The target is Copper resistance protein C from Alteromonadales.

Target sequence: MKTLIKFLTVISIAFSSAAFAHVHLEKSVPADNAMLMKAPEKLALAFSKEVRVVKITLKNKNGEKIKFGFKPTKEASTEFTWKLPKLTPANYVVDVTFLGKDGHKMKKSFGFMVH

Starting minibinder: NNEVRRFIRYIQRLVQRVAAFIQDVIRRGNAGDRRVKRRIRRYIRILRREIPRVINLVYYLKQRGIGEQEVEELLELLIQMHQLLIALQQLDAQ

Predicted structure:
């Protein structure tokens, strides 16, 4: 735990100058709470500032994780798109973990339904 | 599987060394020193090389539906590597 404590100390110092940056998910496709008559072909995210997306989990109502071609992003961007497999009718939840350019870790969840 | 675990340990040790180095530079306030700058830039190059390798390994494991624990460990390390890279870049700019 010493290494993690030292690492956290360094990150805290680095992030104190990052108090200027508030980053949030501005828009998603599918939109939060969307009720879609057709399975979406893509997952798209737009952020208020540049981020790196490091993890996305897509689950249906039964908690089943849906595989798609997610690969953690290397470069920072405000917009991202991934292809989705053919989704069956169900409720879906998307959990996103992302980093600001300052390294601050943030999480956001949204949901949609496919008829 | 042994190769994936060995790579994870290598990345863990790398993260530990870079974190300790950054902490020492901040403590001494010597980011402007020529030798320190050279080490900062060397670690930046190493992290830039290793981050894509971690990303590709995560993608490889997820595509095959194997190593769920290893994937989670690699994603945590990836977050740390990005944070270390950002901190090094900030120190280099001083």
């Amino acid at each position: 735990m010493k290494t993690l404590i030292k690492f956290l100390t360094v990150i805290s110092i680095a992030f104190s100058s990052a108090a200027f940056a508030h980053v949030h998910l501005e828009k998603s496709v599918p939109a939060d709470n969307a009720m879609l008559m057709k399975a979406p072909e893509k997952l798209a995210l737009a952020f208020s500032k540049e981020v790196r997306v490091v993890k996305i989990t897509l689950k249906n109502k039964n908690g089943e994780k849906i595989k798609f071609g997610f690969k953690p992003t290397k470069e920072a961007s405000t917009e991202f798109t991934w292809k989705l497999p053919k989704l069956t009718p169900a409720n879906y939840v998307v959990d996103v973990t992302f980093l600001g350019k300052d390294g601050h870790k943030m999480k956001k969840s949204f949901g949609f339904m496919v008829h | 599987n042994n190769e994936v675990r060995r790579f994870i340990r290598y990345i863990q040790r790398l993260v530990q060394r870079v974190a300790a180095f950054i902490q020492d530079v901040i403590r001494r306030g010597n980011a402007g020193d020529r030798r320190v700058k050279r080490r900062i830039r060397r670690y930046i190059r190493i992290l830039r090389r290793e981050i894509p390798r971690v990303i590709n390994l995560v993608y490889y494991l997820k595509q095959r539906g194997i190593g769920e624990q290893e994937v989670e460990e690699l994603l945590e390390l990836l977050i740390q590597m990005h944070q270390l890279l950002i901190a090094l870049q900030q120190l280099d700019a001083q």

All structures and effects described here are predicted by computation, not measured, and real binding may differ.

## Variant 1: positions 72 and 79

The predicted binding call for E72→A + I79→V is a large loss. In the starting design, our first reference, both residues lie on binder helix 3: E72 forms a salt bridge with target K55, and I79 rests against target V54 and K105. Alanine removes the charge and valine shortens the hydrophobic side chain. The variant cannot be placed reliably on the target, and either substitution could be responsible.

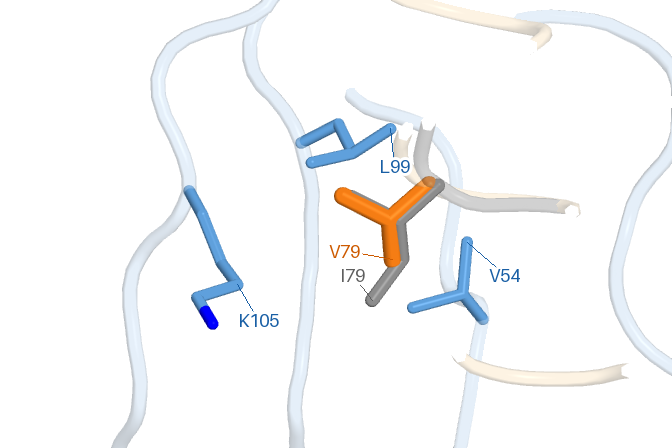
I79→V near target V54, L99 and K105, with the variant laid onto the earlier pose; the old side chain is gray, the new one orange and target residues blue. Only one of the repeated predictions is pictured each time, with dashes for its possible hydrogen bonds; a bond that most other predictions lack is treated as absent in the text.

## Variant 2: position 75

Under L75→Q, predicted affinity holds steady. Glutamine lies against target K55 as leucine does, so this helix 3 contact seems to accept a polar side chain. Elsewhere, binder K62 gains a contact with target F70, while binder Q23 loses one with target V10. The reference stays.

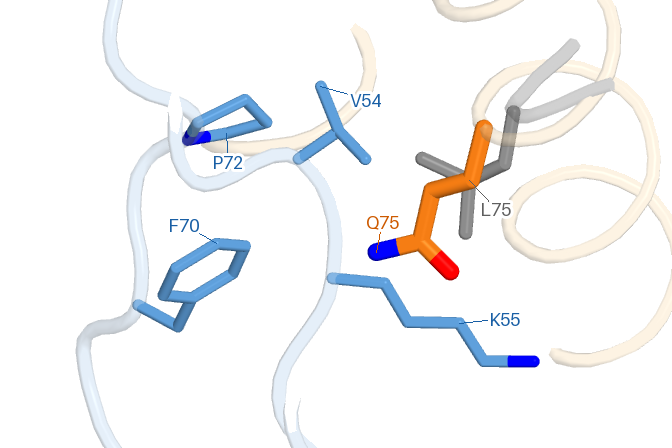
L75→Q beside target V54, K55, F70 and P72.

## Variant 3: position 82

The modelled affinity of the H82→F variant comes out ahead of the reference. Histidine on helix 3 touches target R52 and L99; phenylalanine keeps both and also reaches V54. The larger, nonpolar ring probably suits a patch made of valine, leucine and the hydrocarbon stem of arginine. This variant becomes the reference.

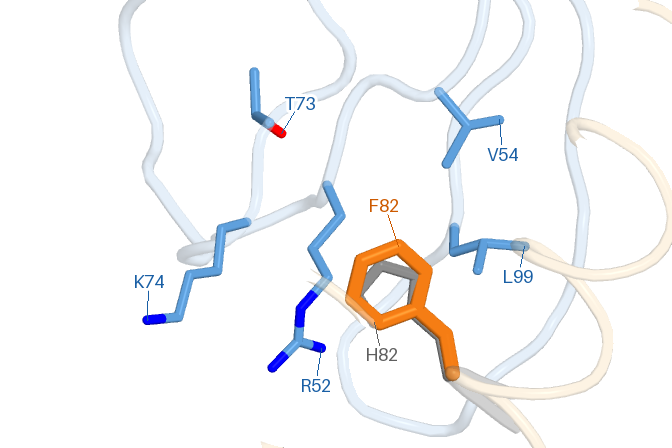
H82→F among target R52, V54, T73, K74 and L99.

## Variant 4: positions 19 and 82

For A19→I + F82→H, predicted binding deteriorates. On helix 1, neither alanine nor isoleucine at 19 holds a consistent target contact. Restoring histidine at 82 gives up target V54 again, the likelier cause given variant 3. The reference keeps F82.

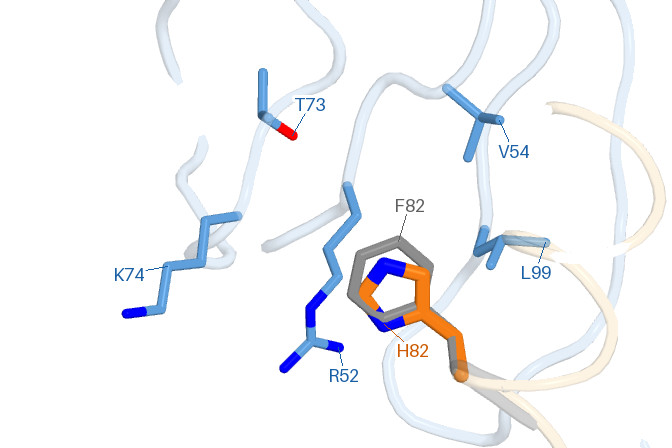
F82→H among target R52, V54, T73, K74 and L99.

## Variant 5: positions 75 and 83

The L75→N + Q83→L variant is expected to bind far less avidly than the reference, and its position on the target becomes uncertain. Both sites are on helix 3. Binder Q83 hydrogen-bonds to the backbone of target G103, which a leucine side chain cannot do. Asparagine at 75 may also be too short to lie along target K55. The two effects cannot be separated.

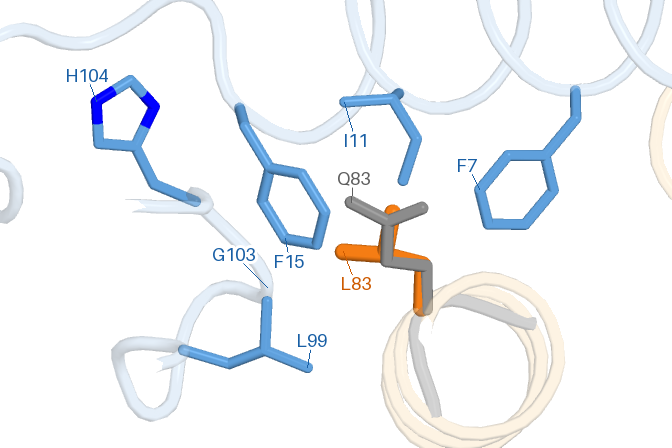
Q83→L, laid onto the earlier pose, near target F7, I11, F15, L99, G103 and H104.

## Variant 6: position 23

The computed binding call for Q23→I is no change. Glutamine on helix 1 only grazes target V10, whereas isoleucine settles against target F7. This hydrophobic pairing brings no evident benefit and is not carried forward.

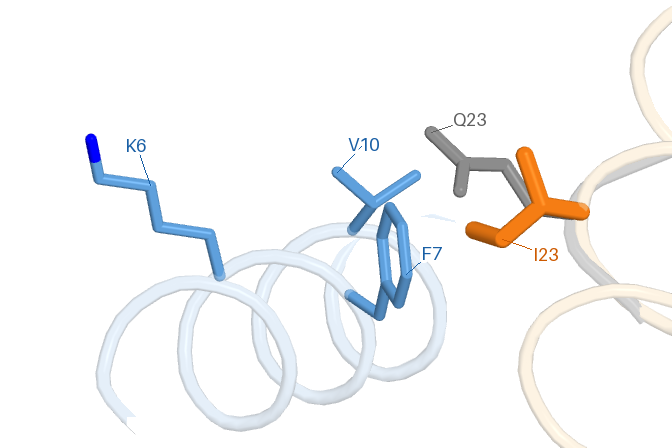
Q23→I near target K6, F7 and V10.

## Variant 7: positions 23 and 62

Under Q23→E + K62→L, predicted affinity goes up. Glutamate at 23 loses the faint contact with target V10 and makes no lasting new one. On helix 2, K62 brushes target K67, and leucine brushes both K67 and F70.

These light contacts explain little. Both substitutions make the binder less positive, which may help against a lysine-rich surface, but neither can be credited alone. The pair enters the reference.

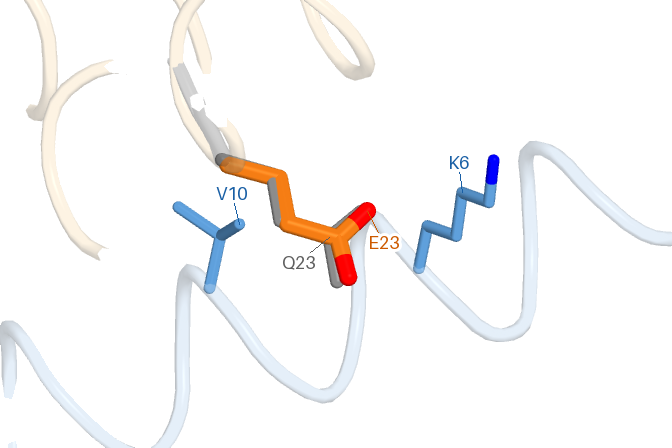
Q23→E near target K6 and V10.

## Variant 8: position 79

The predicted affinity of the I79→V variant comes out even with the reference. Valine preserves the contacts with target V54 and K105, and binder Q80 picks up target L4. The reference keeps isoleucine. Since valine is tolerated here, losing the E72 salt bridge is the likelier explanation for variant 1, although the background has since changed.

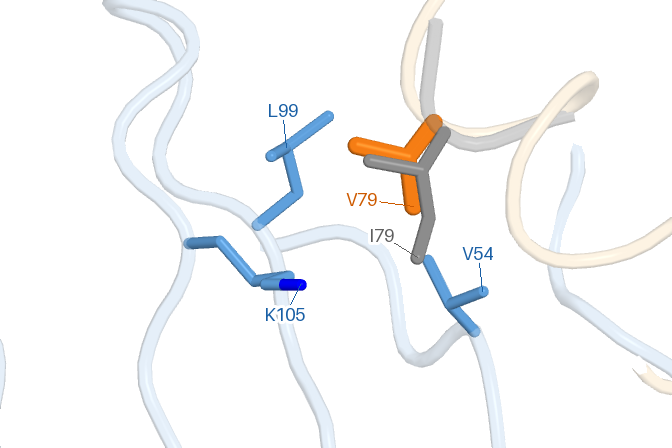
I79→V beside target V54, L99 and K105.

## Variant 9: positions 75 and 83

For L75→P + Q83→Y, modelled binding deteriorates sharply, and no dependable bound arrangement emerges. Proline lacks a backbone amide hydrogen and may distort helix 3 where it meets target K55. Tyrosine is bulkier than glutamine and is unlikely to reproduce its hydrogen bond to target G103. As in variant 5, either position could account for the loss.

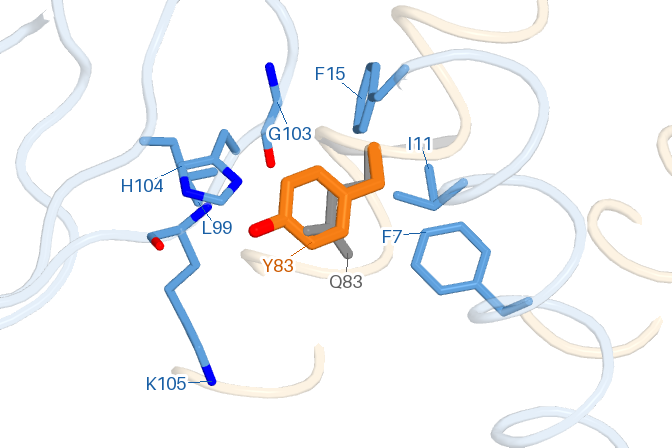
Q83→Y, laid onto the earlier pose, near target F7, I11, F15, L99, G103, H104 and K105.

## Variant 10: position 84

The L84→I variant is predicted to bind about as well as the reference. Leucine at this helix 3 site has no persistent target contact in the reference, while isoleucine reaches target F7. As in variant 6, touching F7 is not enough to displace the reference.

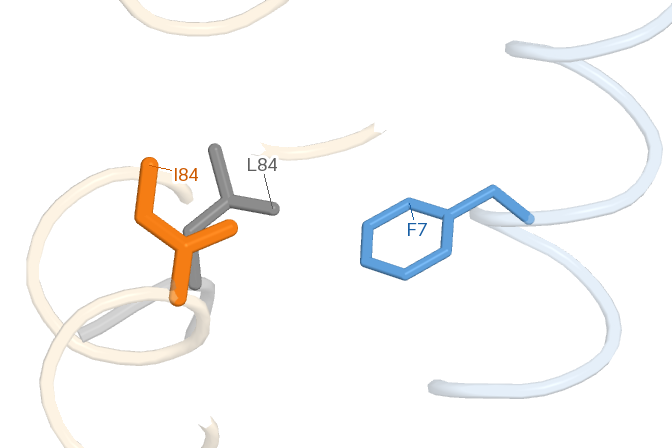
L84→I next to target F7.

## Variant 11: positions 23 and 82

The predicted binding call for E23→K + F82→G is a large loss, with no trustworthy placement on the target. Glycine removes the ring covering target R52, V54 and L99, and tends to destabilize helices. Binder E23 has no stable contact to lose, but lysine adds positive charge near an already positive target. Losing the ring is the more obvious suspect, though both may contribute.

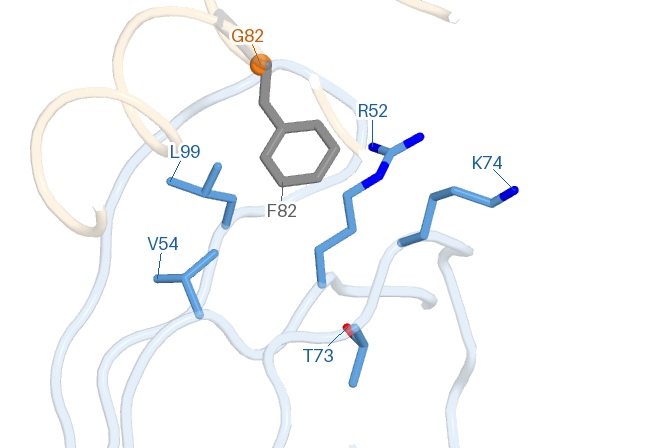
F82→G, laid onto the earlier pose, among target R52, V54, T73, K74 and L99.

## Variant 12: position 75

Under L75→Q, predicted affinity goes up. Glutamine again preserves the contact with target K55, and now binder Q63 on helix 2 gains a hydrogen bond to the backbone of target F68. A small shift in how the helices sit may allow this bond.

The same substitution is neutral in variant 2, before E23, L62 and F82 are present, so its value appears to depend on the background. Q75 joins the reference.

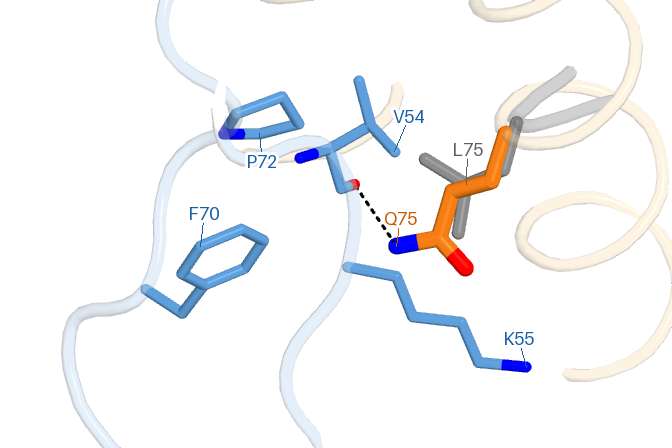
L75→Q beside target V54, K55, F70 and P72.

## Variant 13: positions 59 and 86

The computed affinity of the Y59→Q + I86→L variant comes out behind the reference. On helix 3, leucine keeps isoleucine's contact with target D102. On helix 2, Y59 spans target F70 and K71, but glutamine reaches only K71.

Two hydrogen bonds also disappear, from binder N56 to target K71 and from binder Q63 to target F68, while binder P52 gains a contact with target K74. These changes point toward position 59 without isolating it. The reference stays.

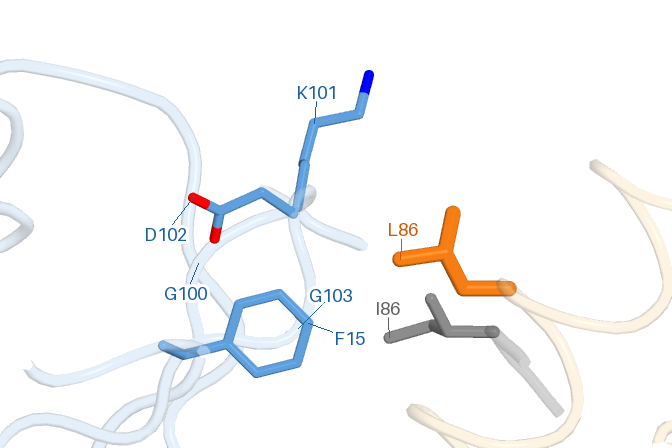
I86→L near target F15, G100, K101, D102 and G103.

## Variant 14: position 23

For E23→Q, predicted binding persists essentially unchanged. Glutamate skims target K6 in the current reference, and glutamine skims target F7 instead. E23 is retained, but its charge seems dispensable, which suggests that K62→L matters more in variant 7.

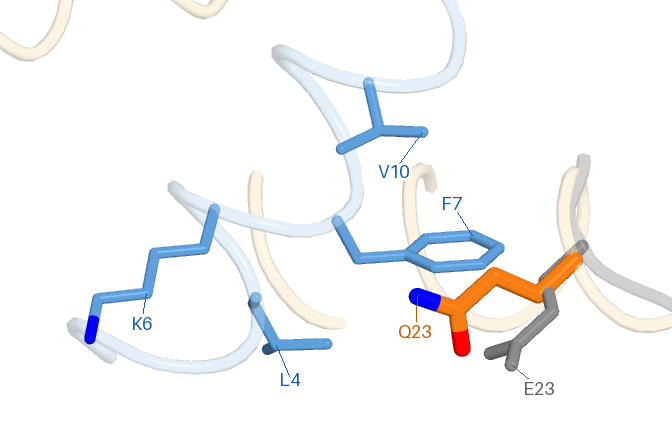
E23→Q near target L4, K6, F7 and V10.

## Variant 15: position 59

The Y59→D variant is expected to bind less avidly than the reference. Aspartate touches target K71 but not F70. As in variant 13, binder N56 and Q63 lose their hydrogen bonds and binder P52 meets target K74.

With position 59 now changed alone, we can infer that the aromatic ring helps seat helix 2 against this target loop. A negative charge beside the lysine does not compensate, and Y59 stays.

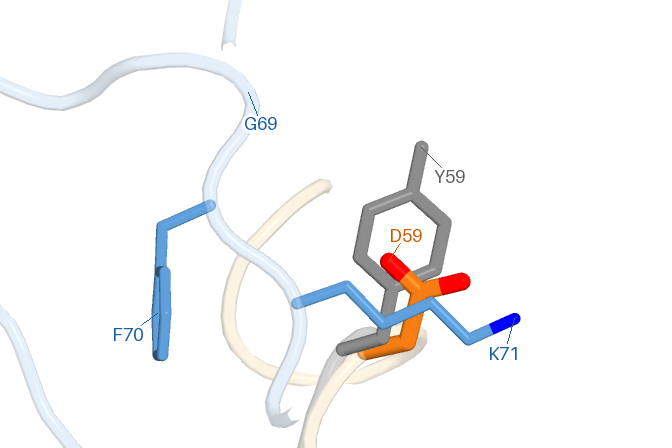
Y59→D beside target G69, F70 and K71.

## Variant 16: position 26

The predicted binding call for I26→M is no change. Neither side chain at this helix 1 site keeps a regular contact with the target, so exchanging one hydrophobic residue for another probably matters little. The reference stays.

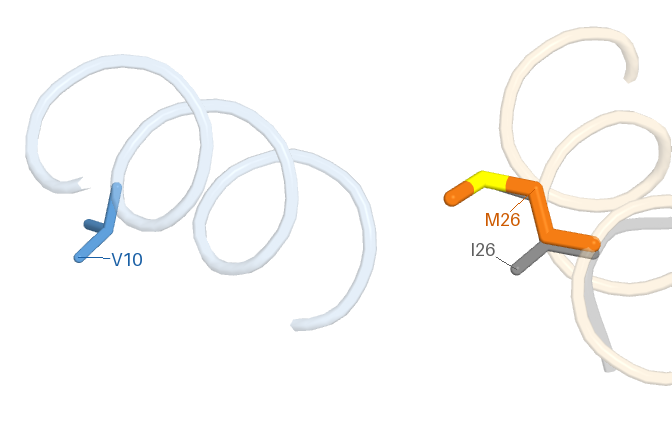
I26→M near target V10.

## What the predictions favor

The best design is variant 12, carrying Q23→E + K62→L + L75→Q + H82→F. It is predicted to bind far better than the start, with a confidently modelled interface.

Final minibinder: NNEVRRFIRYIQRLVQRVAAFIEDVIRRGNAGDRRVKRRIRRYIRILRREIPRVINLVYYLLQRGIGEQEVEELQELLIQMFQLLIALQQLDAQ

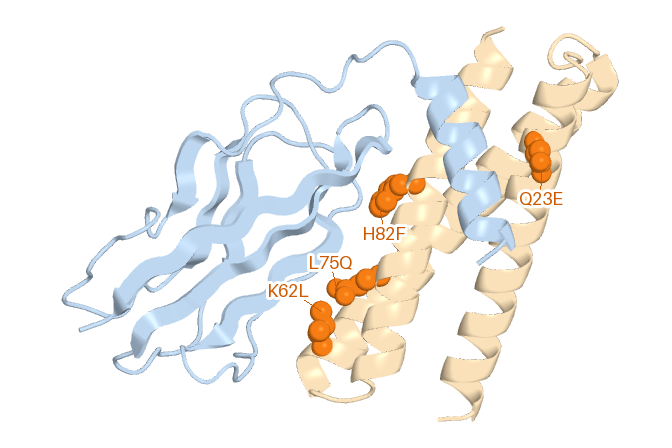
The final complex, with the target pale blue, the binder pale orange and side chains that differ from the start as orange spheres.

Binder helices 2 and 3 carry most of the interface. The predictions favor a large nonpolar ring at 82, over target R52 and L99, and tyrosine at 59, against target F70 and K71. Around Y59, binder I55 and V58 contact target P72, while N56 and Q63 supply hydrogen bonds to the same loop. Position 79 accepts isoleucine or valine against target V54 and K105.

The target's lysines appear to suit acidic partners in specific places: in the final model, binder E72 forms salt bridges with target K55 and K65, and binder E68 with K65. Glutamine is favored at 75 in this background, and Q83 is worth preserving for its hydrogen bond to target G103. Leucine at 62 is probably helpful. The evidence for positions 62, 72 and 83 comes only from paired substitutions.

The predictions argue against replacing the rings at 59 and 82 with smaller polar residues, and suggest caution with proline or glycine in helix 3. Extra hydrophobic contact with target F7 from binder positions 23 or 84 offers no predicted gain.